Student: What stands out about this site?

Tutor: An aspartate on one of the target's helices, ringed by hydrogen-bonding side chains from the antibody. The target is a putative Se/S carrier protein-like domain-containing protein from Syntrophomonadaceae. Every structure and binding effect here is computed, and none is measured.

Student: The target's sequence is: MSNLIKAEKYALFTFNTTSHALKAEKVLKALGAEFLIVPTLREISSSCGLSVKLSWENIEKYYNDLLENKVPVEGVFRVEKEGKKNNITKIEMA

The starting antibody Fv, numbered sequentially along each chain, is: VH: EVQLVQSGPEVKKPGASIKVSCRASGYTFTSSSITWVRQAPGQGLEWMGWINPRSGSTNSAQKFQGRVTMTTDTSTSTAYMEVRSLRSDDTAVYYCARNPRPGDPSDNKVYWGQGTLVTVSS VL: DIVMTQSPLSLPVTLGQPASISCRSSRGFDDDDGDTDLNWFQQRPGQSPRRLIHNASKRDSGVPDRFSGSGSRTDFTLKISRVEAEDVGVYYCMQKDVLTATFGQGTKVEIK

A model of the two together, with the target as the first chain:
Amino acid sequence: MSNLIKAEKYALFTFNTTSHALKAEKVLKALGAEFLIVPTLREISSSCGLSVKLSWENIEKYYNDLLENKVPVEGVFRVEKEGKKNNITKIEMA
Amino acid sequence: EVQLVQSGPEVKKPGASIKVSCRASGYTFTSSSITWVRQAPGQGLEWMGWINPRSGSTNSAQKFQGRVTMTTDTSTSTAYMEVRSLRSDDTAVYYCARNPRPGDPSDNKVYWGQGTLVTVSS
Amino acid sequence: DIVMTQSPLSLPVTLGQPASISCRSSRGFDDDDGDTDLNWFQQRPGQSPRRLIHNASKRDSGVPDRFSGSGSRTDFTLKISRVEAEDVGVYYCMQKDVLTATFGQGTKVEIK
């Protein structure tokens, strides 16, 4: 597994419900994806307190896999740590 | 119109491999996934696996893991399914099917290839 | 793994009469009614399969309204309100669970 735990540049997927987040975990595990389940960052307004953390290069890949498997994703964010604060950009998925 | 055209019938010996092709047309190939299903003579349908051409992600039924490989070539809009170490009980018609595009309520039809008969005999 | 059991396996029917096919899963889905990824397929003699119903009860495009699906959790039903000659074939249920799917054994519908 890459050093995703300590990554300073990463992506987050947020979910409308805990059930969606847990289904995302099941799908991503079955695909052998590199990801973590983490608490949603306080800076992000989300309906669910759980998020999927993954590398930036995997955003499009796993977003589409989740859609194909009927797991709706509430939001997609790029996060970059800048000292003690996060620079967060919401990504519009096509 | 959406169309899936599969490669022709083949006869193989036990221990050989088979790679079935499924050429898609009439839609954006990467917009939806491909499912592979087989049917032994006189038997029911058996789900084999799934591939997402956009991501390259695959998954297959446990009984096929380790000897089935699914791939795509997006430049030719073609999906492939390979079964290695063939046995006589792999004799079947193999189908590819295009799943509806996710998130598109106007797309709720599954399109099927014509099937590819693979006969495995000594 | 989930096992999908269909009954009956052979269903002789009279033209114009209703027909009903049952499908039972060995383990219930964790979803609410209508959230179940259960599908019904028809295979006419010599043809590729055709999906009729998705999500337990929703007809695919172009499927006649004489076909309907119902059920939840472990028990599902496909109904044909008035059987026509073109409905001869084998009908399969299929359940998708995460990334994998399982077909039932099939029900052969014949005109008697």
């Amino acid at each position: 597994m890459s050093n995703l735990i300590k990554a300073e540049k990463y992506a987050l997927f947020t979910f409308n419900t805990t059930s969606h987040a847990l289904k995302a975990e099941k799908v991503l595990k079955a695909l052998g994806a590199e990801f973590l389940i983490v608490p949603t960052l306080r800076e992000i307004s989300s309906s669910c307190g759980l998020s999927v953390k993954l590398s930036w290069e995997n955003i499009e890949k796993y977003y589409n896999d989740l859609l194909e498997n009927k797991v709706p994703v509430e939001g997609v964010f790029r996060v970059e740590k800048e000292g003690k604060k996060n620079n967060i950009t919401k990504i519009e998925m096509a | 119109e959406v169309q899936l055209v599969q490669s022709g019938p083949e006869v193989k010996k036990p221990g050989a491999s088979i790679k079935v092709s499924c050429r898609a047309s009439g839609y954006t190939f990467t917009s939806s996934s491909i499912t592979w299903v087989r049917q032994a003579p006189g038997q029911g349908l058996e789900w084999m696996g799934w591939i997402n051409p956009r991501s390259g992600s695959t998954n297959s039924a446990q009984k096929f893991q380790g000897r089935v490989t699914m791939t795509t070539d997006t430049s030719t809009s073609t999906a492939y399914m390979e079964v290695r170490s063939l046995r006589s009980d792999d004799t079947a018609v193999y189908y590819c099917a295009r799943n509806p595009r996710p998130g598109d309520p106007s797309d709720n039809k599954v399109y099927w290839g014509q099937g590819t008969l693979v006969t495995v005999s000594s | 793994d989930i096992v999908m059991t269909q009954s009956p396996l052979s269903l002789p029917v009279t033209l114009g009469q209703p027909a009903s096919i049952s499908c039972r899963s060995s383990r219930g889905f964790d979803d609410d009614d209508g959230d179940t990824d259960l599908n019904w397929f028809q295979q006419r003699p010599g043809q590729s399969p055709r999906r009729l119903i998705h999500n337990a009860s929703k007809r695919d495009s172009g499927v006649p309204d004489r076909f309907s699906g119902s059920g939840s959790r472990t028990d599902f039903t496909l109904k044909i309100s008035r059987v026509e000659a073109e409905d001869v074939g084998v009908y399969y249920c299929m359940q998708k669970d995460v990334l994998t799917a399982t077909f039932g054994q099939g029900t052969k519908v014949e005109i008697k």

One design changes heavy-chain serine 31 to aspartate and asparagine 52 to threonine. What do those residues touch?

Tutor: Ser31, in CDR-H1, grazes the target's Glu68, while Asn52, in CDR-H2, hydrogen-bonds to that aspartate, Asp65. Predicted affinity falls, so the start remains our reference. Thr52 rests against Glu68 without the Asp65 bond, a plausible cost, though Asp31 also brings negative charge near Glu68.

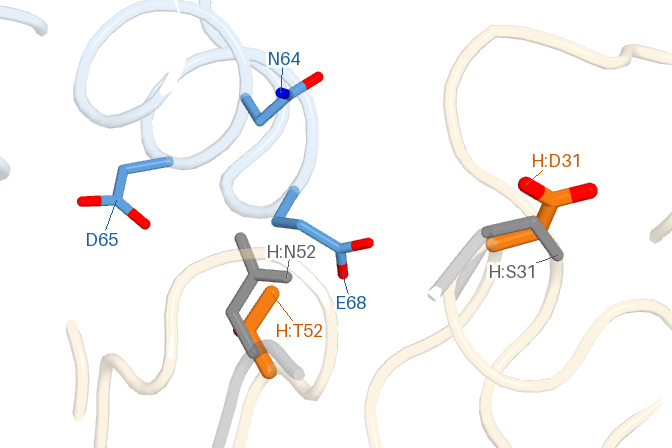
Heavy-chain asparagine 52 to threonine and serine 31 to aspartate near target Asp65 and Glu68, with old side chains gray, new ones orange and target residues blue. Dashes in these pictures mark polar contacts in a single prediction; some don't hold up in repeat predictions, and the text doesn't count them.

Student: What about heavy-chain serine 57 to phenylalanine with light-chain aspartate 37 to asparagine?

Tutor: Ser57 hydrogen-bonds to target Asp65, and Asp37, in CDR-L1, forms a salt bridge with target Lys70. Predicted binding is far weaker, and no reliable pose emerges. Phenylalanine has no hydroxyl and asparagine no charge, so either edit could be responsible.

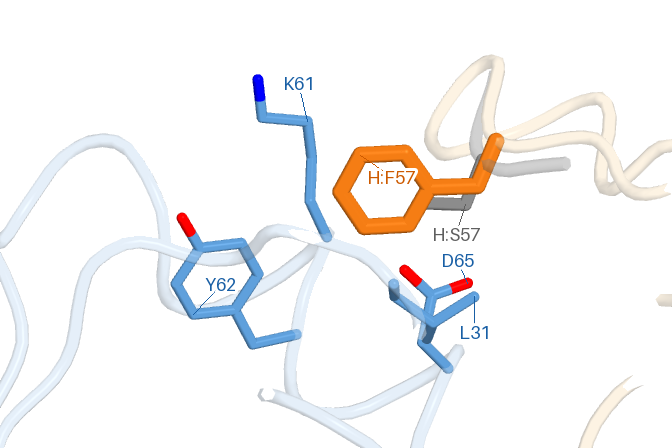
Heavy-chain serine 57 to phenylalanine, with target Leu31, Lys61, Tyr62 and Asp65.

Student: And heavy-chain serine 33 to asparagine with threonine 58 to phenylalanine?

Tutor: Ser33 hydrogen-bonds to target Glu68 through backbone and side chain, while Thr58 only brushes target Leu31. The pair is computed to be strongly unfavorable. The model cannot place this antibody confidently, so the contacts offer no explanation.

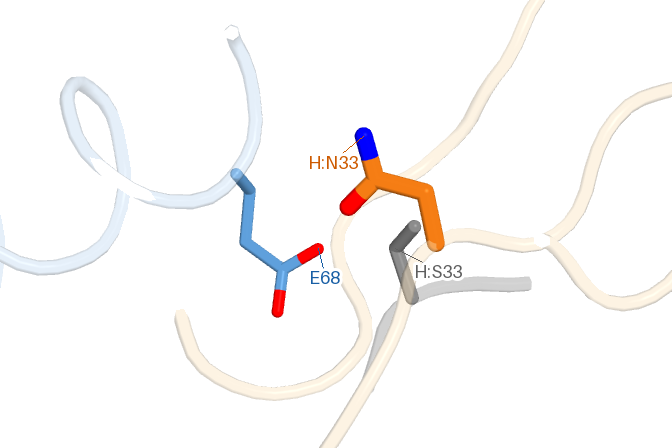
Heavy-chain serine 33 to asparagine beside target Glu68.

Student: How does heavy-chain serine 55 to glutamine fare?

Tutor: Ser55 lies against target Lys61 and hydrogen-bonds to Asp65. This edit is predicted to destabilize the complex greatly, leaving the pose uncertain. Glutamine can also donate hydrogen bonds, but it is probably too long for a spot where serine already reaches.

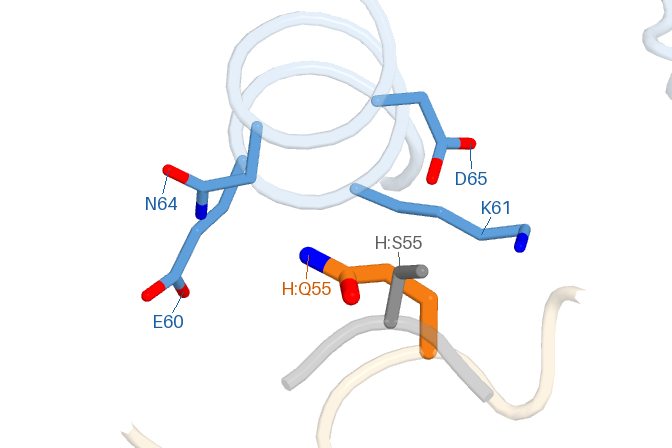
Heavy-chain serine 55 to glutamine among target Glu60, Lys61, Asn64 and Asp65.

Student: What happens with light-chain aspartate 33 to leucine?

Tutor: Asp33, in CDR-L1, has no consistent contact with the target. Predicted affinity rises sharply, and this design becomes the reference. Leu33 packs against target Ser19 and His20. Nearby, light-chain Asp31 gains a salt bridge to target Lys23, and Asp32 meets target Leu22. A nonpolar side chain is easier to bury, which may let the loop settle onto this helix. That apparently outweighs losses elsewhere, including heavy-chain Arg54's salt bridge to target Glu60.

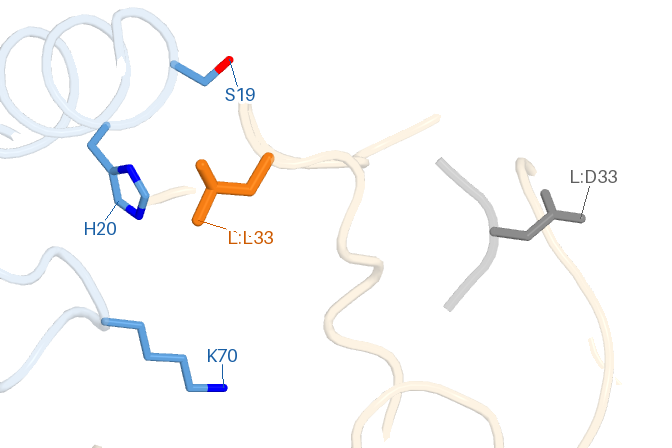
Light-chain aspartate 33 to leucine near target Ser19, His20 and Lys70, with the old binder laid onto the new pose.

Student: Keeping that leucine, what about heavy-chain serine 33 to histidine and arginine 101 to serine?

Tutor: Ser33 still hydrogen-bonds to and packs against target Glu68, whereas Arg101, in CDR-H3, makes no lasting contact. Together the edits are predicted to boost binding, and both enter the reference. His33 leans on Glu68 without those hydrogen bonds, Ser101 skims it, and heavy-chain Pro102 gains contact with target Lys70. Serine's bonds at 33 thus seem dispensable, but the credit cannot be divided.

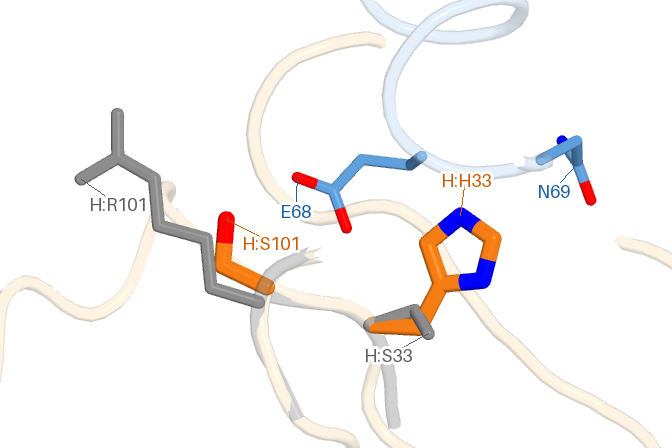
Heavy-chain serine 33 to histidine and arginine 101 to serine, with target Glu68 and Asn69.

Student: Suppose heavy-chain proline 102 to isoleucine comes with light-chain aspartate 37 to glycine?

Tutor: Pro102 sits against target Glu68 and Lys70, and Asp37 pairs with that lysine's charge. Predicted affinity falls steeply, with no dependable pose. Both partners of Lys70 change at once, and losing proline's rigidity may also loosen CDR-H3.

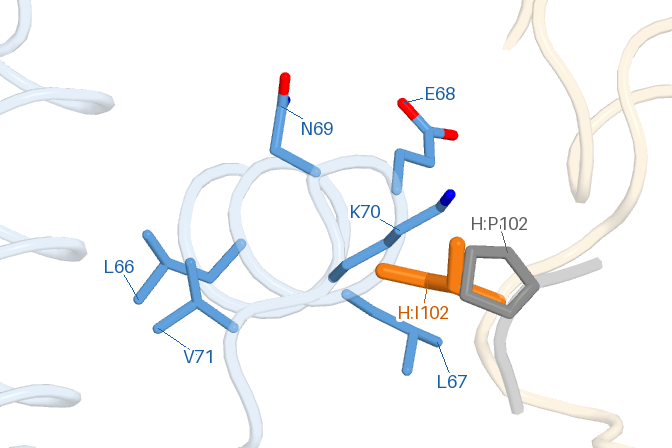
Heavy-chain proline 102 to isoleucine beside the target stretch from Leu66 to Val71.

Student: What of heavy-chain serine 32 to tyrosine with glycine 103 to serine?

Tutor: Ser32 lightly touches target Glu68, and Gly103 has no regular partner. The combination is predicted to diminish binding greatly. Tyr32 just reaches target Asn64, and Ser103 just reaches Leu67. Heavy-chain Arg54 regains its salt bridge, but Ser55 and Ser57 lose hydrogen bonds to target Lys61, and Ser55 its bond to Asp65. Perhaps the interface shifts at CDR-H2's expense.

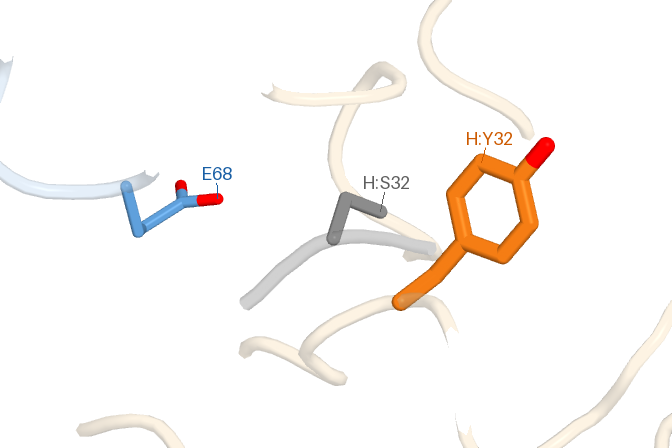
Heavy-chain serine 32 to tyrosine near target Glu68.

Student: And heavy-chain glycine 103 to phenylalanine alone?

Tutor: From that same unengaged glycine, predicted binding becomes much weaker. Phe103 packs on target Leu67, as does heavy-chain Pro102, which leaves Lys70. The contacts hardly explain so large a drop, but covering Leu67 is evidently not enough.

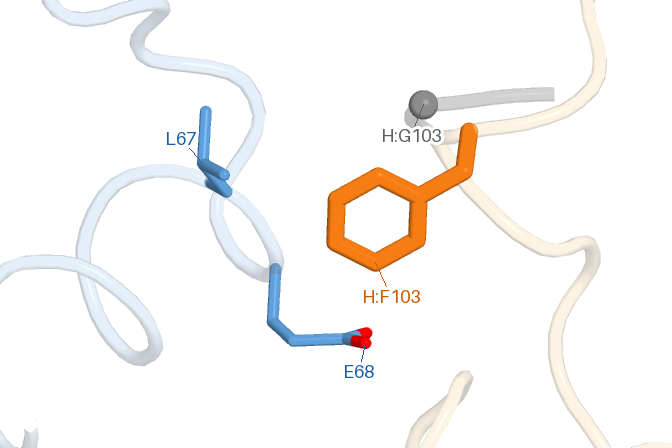
Heavy-chain glycine 103 to phenylalanine, with target Leu67 and Glu68.

Student: Would heavy-chain asparagine 52 to arginine suit the acidic surface?

Tutor: It replaces the amide that hydrogen-bonds to target Asp65, and it is computed to be highly unfavorable. No pose is trustworthy. Despite the complementary charge, arginine probably cannot fit where asparagine does.

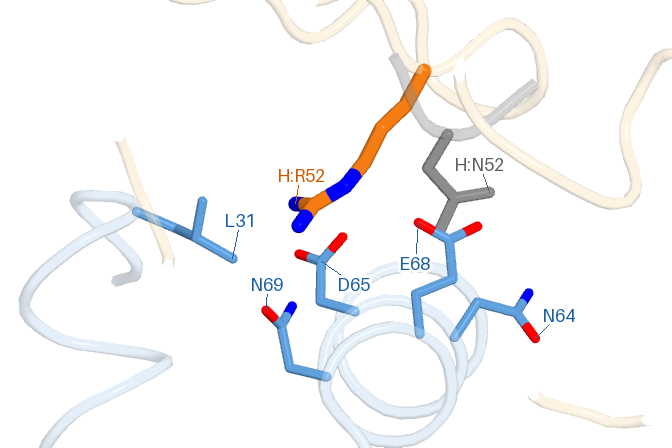
Heavy-chain asparagine 52 to arginine, with target Leu31, Asn64, Asp65, Glu68 and Asn69.

Student: How about heavy-chain serine 31 to threonine with glycine 103 to arginine?

Tutor: Ser31 grazes target Glu68, and Gly103 still lacks a steady contact. Predicted binding is stronger, so the reference takes both edits. Thr31 touches Glu68 just as faintly. Arg103 packs on target Leu67 and hydrogen-bonds to Asn64 and the backbone of Ala94. Heavy-chain Arg54 bonds to target Glu60 and Asn64, and Ser101 to Glu68, though Pro102 loses some packing. Arginine's long stem and donor-rich tip plausibly supply what phenylalanine cannot, but threonine may contribute.

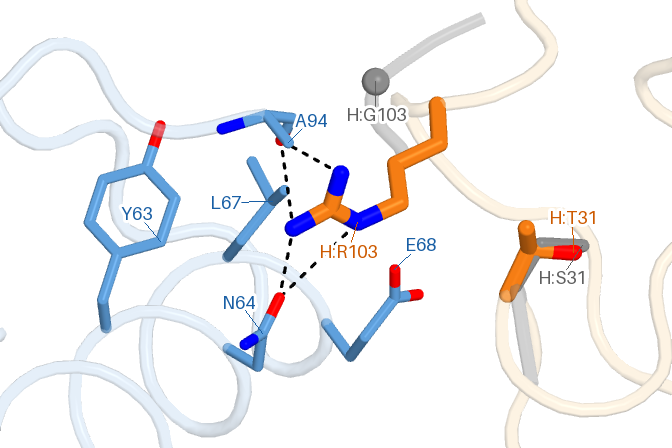
Heavy-chain glycine 103 to arginine and serine 31 to threonine, with target Asn64, Leu67, Glu68 and Ala94.

Student: What follows from heavy-chain arginine 103 to glutamate with light-chain leucine 33 to serine?

Tutor: Arg103 holds the contacts just described, and Leu33 covers target Ser19, His20 and Lys23. Predicted affinity falls a long way. Glu103 keeps Leu67 but loses the hydrogen bonds and sits near the like-charged Glu68. Ser33 hardly reaches its helix, and light-chain Asp32 loses packing on target Lys23 and Lys26. Both patches probably suffer.

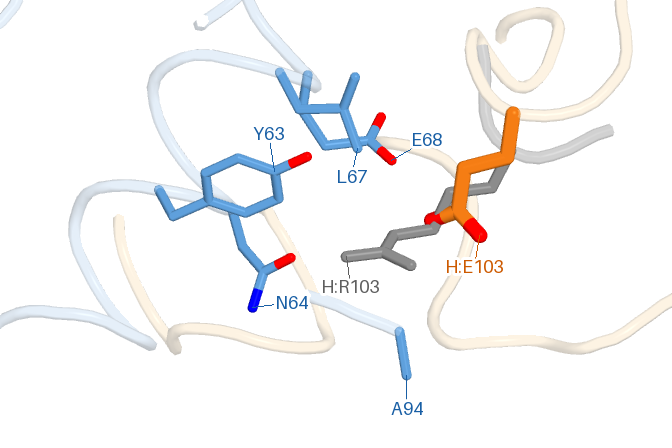
Heavy-chain arginine 103 to glutamate, with target Asn64, Leu67, Glu68 and Ala94.

Student: And light-chain aspartate 32 to serine with aspartate 37 to tyrosine?

Tutor: Asp32 lies along target Ser19, Leu22, Lys23 and Lys26, with a backbone hydrogen bond to Ser19 and a salt bridge to Lys26. Asp37 bridges to target Lys70. The edits are predicted to destabilize the complex severely, and the pose is unresolved. Removing the acids facing those lysines is a likely cause.

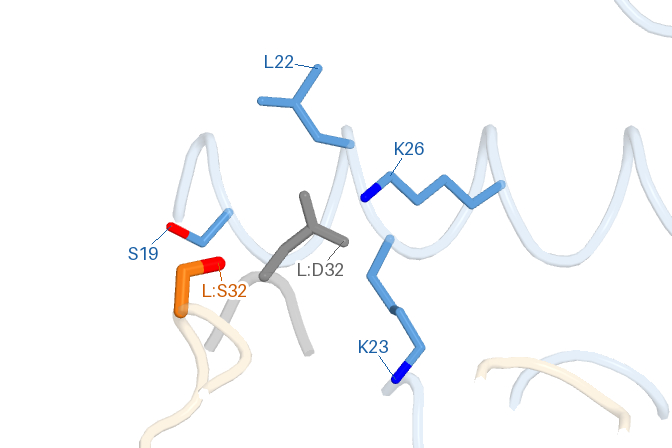
Light-chain aspartate 32 to serine, with target Ser19, Leu22, Lys23 and Lys26.

Student: What about heavy-chain threonine 31 to asparagine and asparagine 52 to histidine?

Tutor: Thr31 brushes target Glu68, and Asn52 bonds to Asp65. This design is computed to be unfavorable. Asn31 remains peripheral, His52 packs on Glu68 instead of bonding to Asp65, and heavy-chain Arg54 loses its bonds to target Glu60 and Asn64. As with threonine at 52, the missing Asp65 bond may matter.

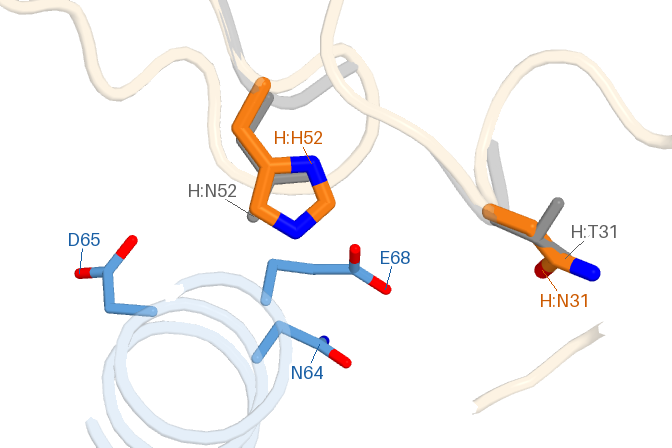
Heavy-chain asparagine 52 to histidine and threonine 31 to asparagine, with target Asn64, Asp65 and Glu68.

Student: And heavy-chain arginine 54 to glutamate with light-chain aspartate 32 to serine?

Tutor: Arg54 forms a salt bridge with target Glu60 and a hydrogen bond with Asn64, while Asp32 spans Ser19 to Lys26. Predicted binding is far weaker. Glu54 presses on Glu60, presumably repelling it, and Ser32 keeps only a faint touch on Ser19. Heavy-chain His33 gains a bond to target Asp65, but Ser55 loses its own. Either edit could drive the decline.

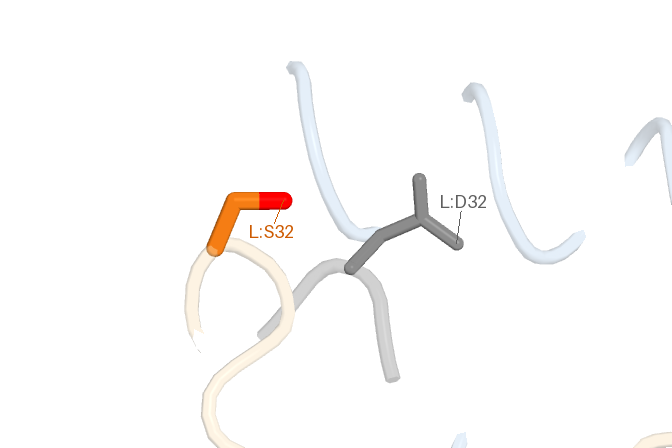
Light-chain aspartate 32 to serine, with the old binder laid onto the new pose and no target residue close enough to draw.

Student: Which design is best overall?

Tutor: The standing reference, with light-chain Leu33 and heavy-chain Thr31, His33, Ser101 and Arg103. Its predicted binding is far stronger than the start's, and its modelled interface is confident. Its sequence is: VH: EVQLVQSGPEVKKPGASIKVSCRASGYTFTTSHITWVRQAPGQGLEWMGWINPRSGSTNSAQKFQGRVTMTTDTSTSTAYMEVRSLRSDDTAVYYCARNPSPRDPSDNKVYWGQGTLVTVSS VL: DIVMTQSPLSLPVTLGQPASISCRSSRGFDDDLGDTDLNWFQQRPGQSPRRLIHNASKRDSGVPDRFSGSGSRTDFTLKISRVEAEDVGVYYCMQKDVLTATFGQGTKVEIK

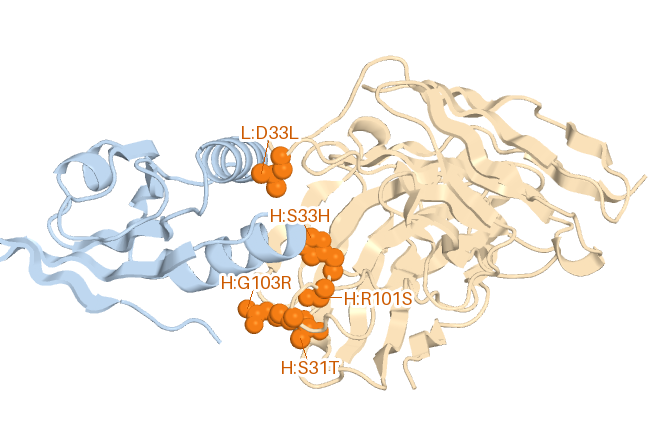
The whole final complex, with the target pale blue, the binder pale orange and side chains that differ from the start as orange spheres.

Student: So what does this target want?

Tutor: On the heavy chain, the predictions favor compact hydrogen-bond donors around target Asp65: Asn52, Ser55 and Ser57. They favor arginine at 54 for target Glu60, and at 103 for Asn64, Leu67 and Ala94, with His33 and Ser101 meeting Glu68.

On the light chain, they favor nonpolar Leu33 against target Ser19 and His20, and aspartates at 31, 32 and 37 facing Lys23, Lys26 and Lys70. Light-chain Val98 and Leu99, never varied, cover target Val27, Ala30 and Leu31.

They disfavor longer side chains at heavy-chain 52 and 55 and phenylalanine at 103. Less certainly, since those edits come in pairs, they argue against placing acids near target Glu60 or Glu68, or removing the acids that face its lysines.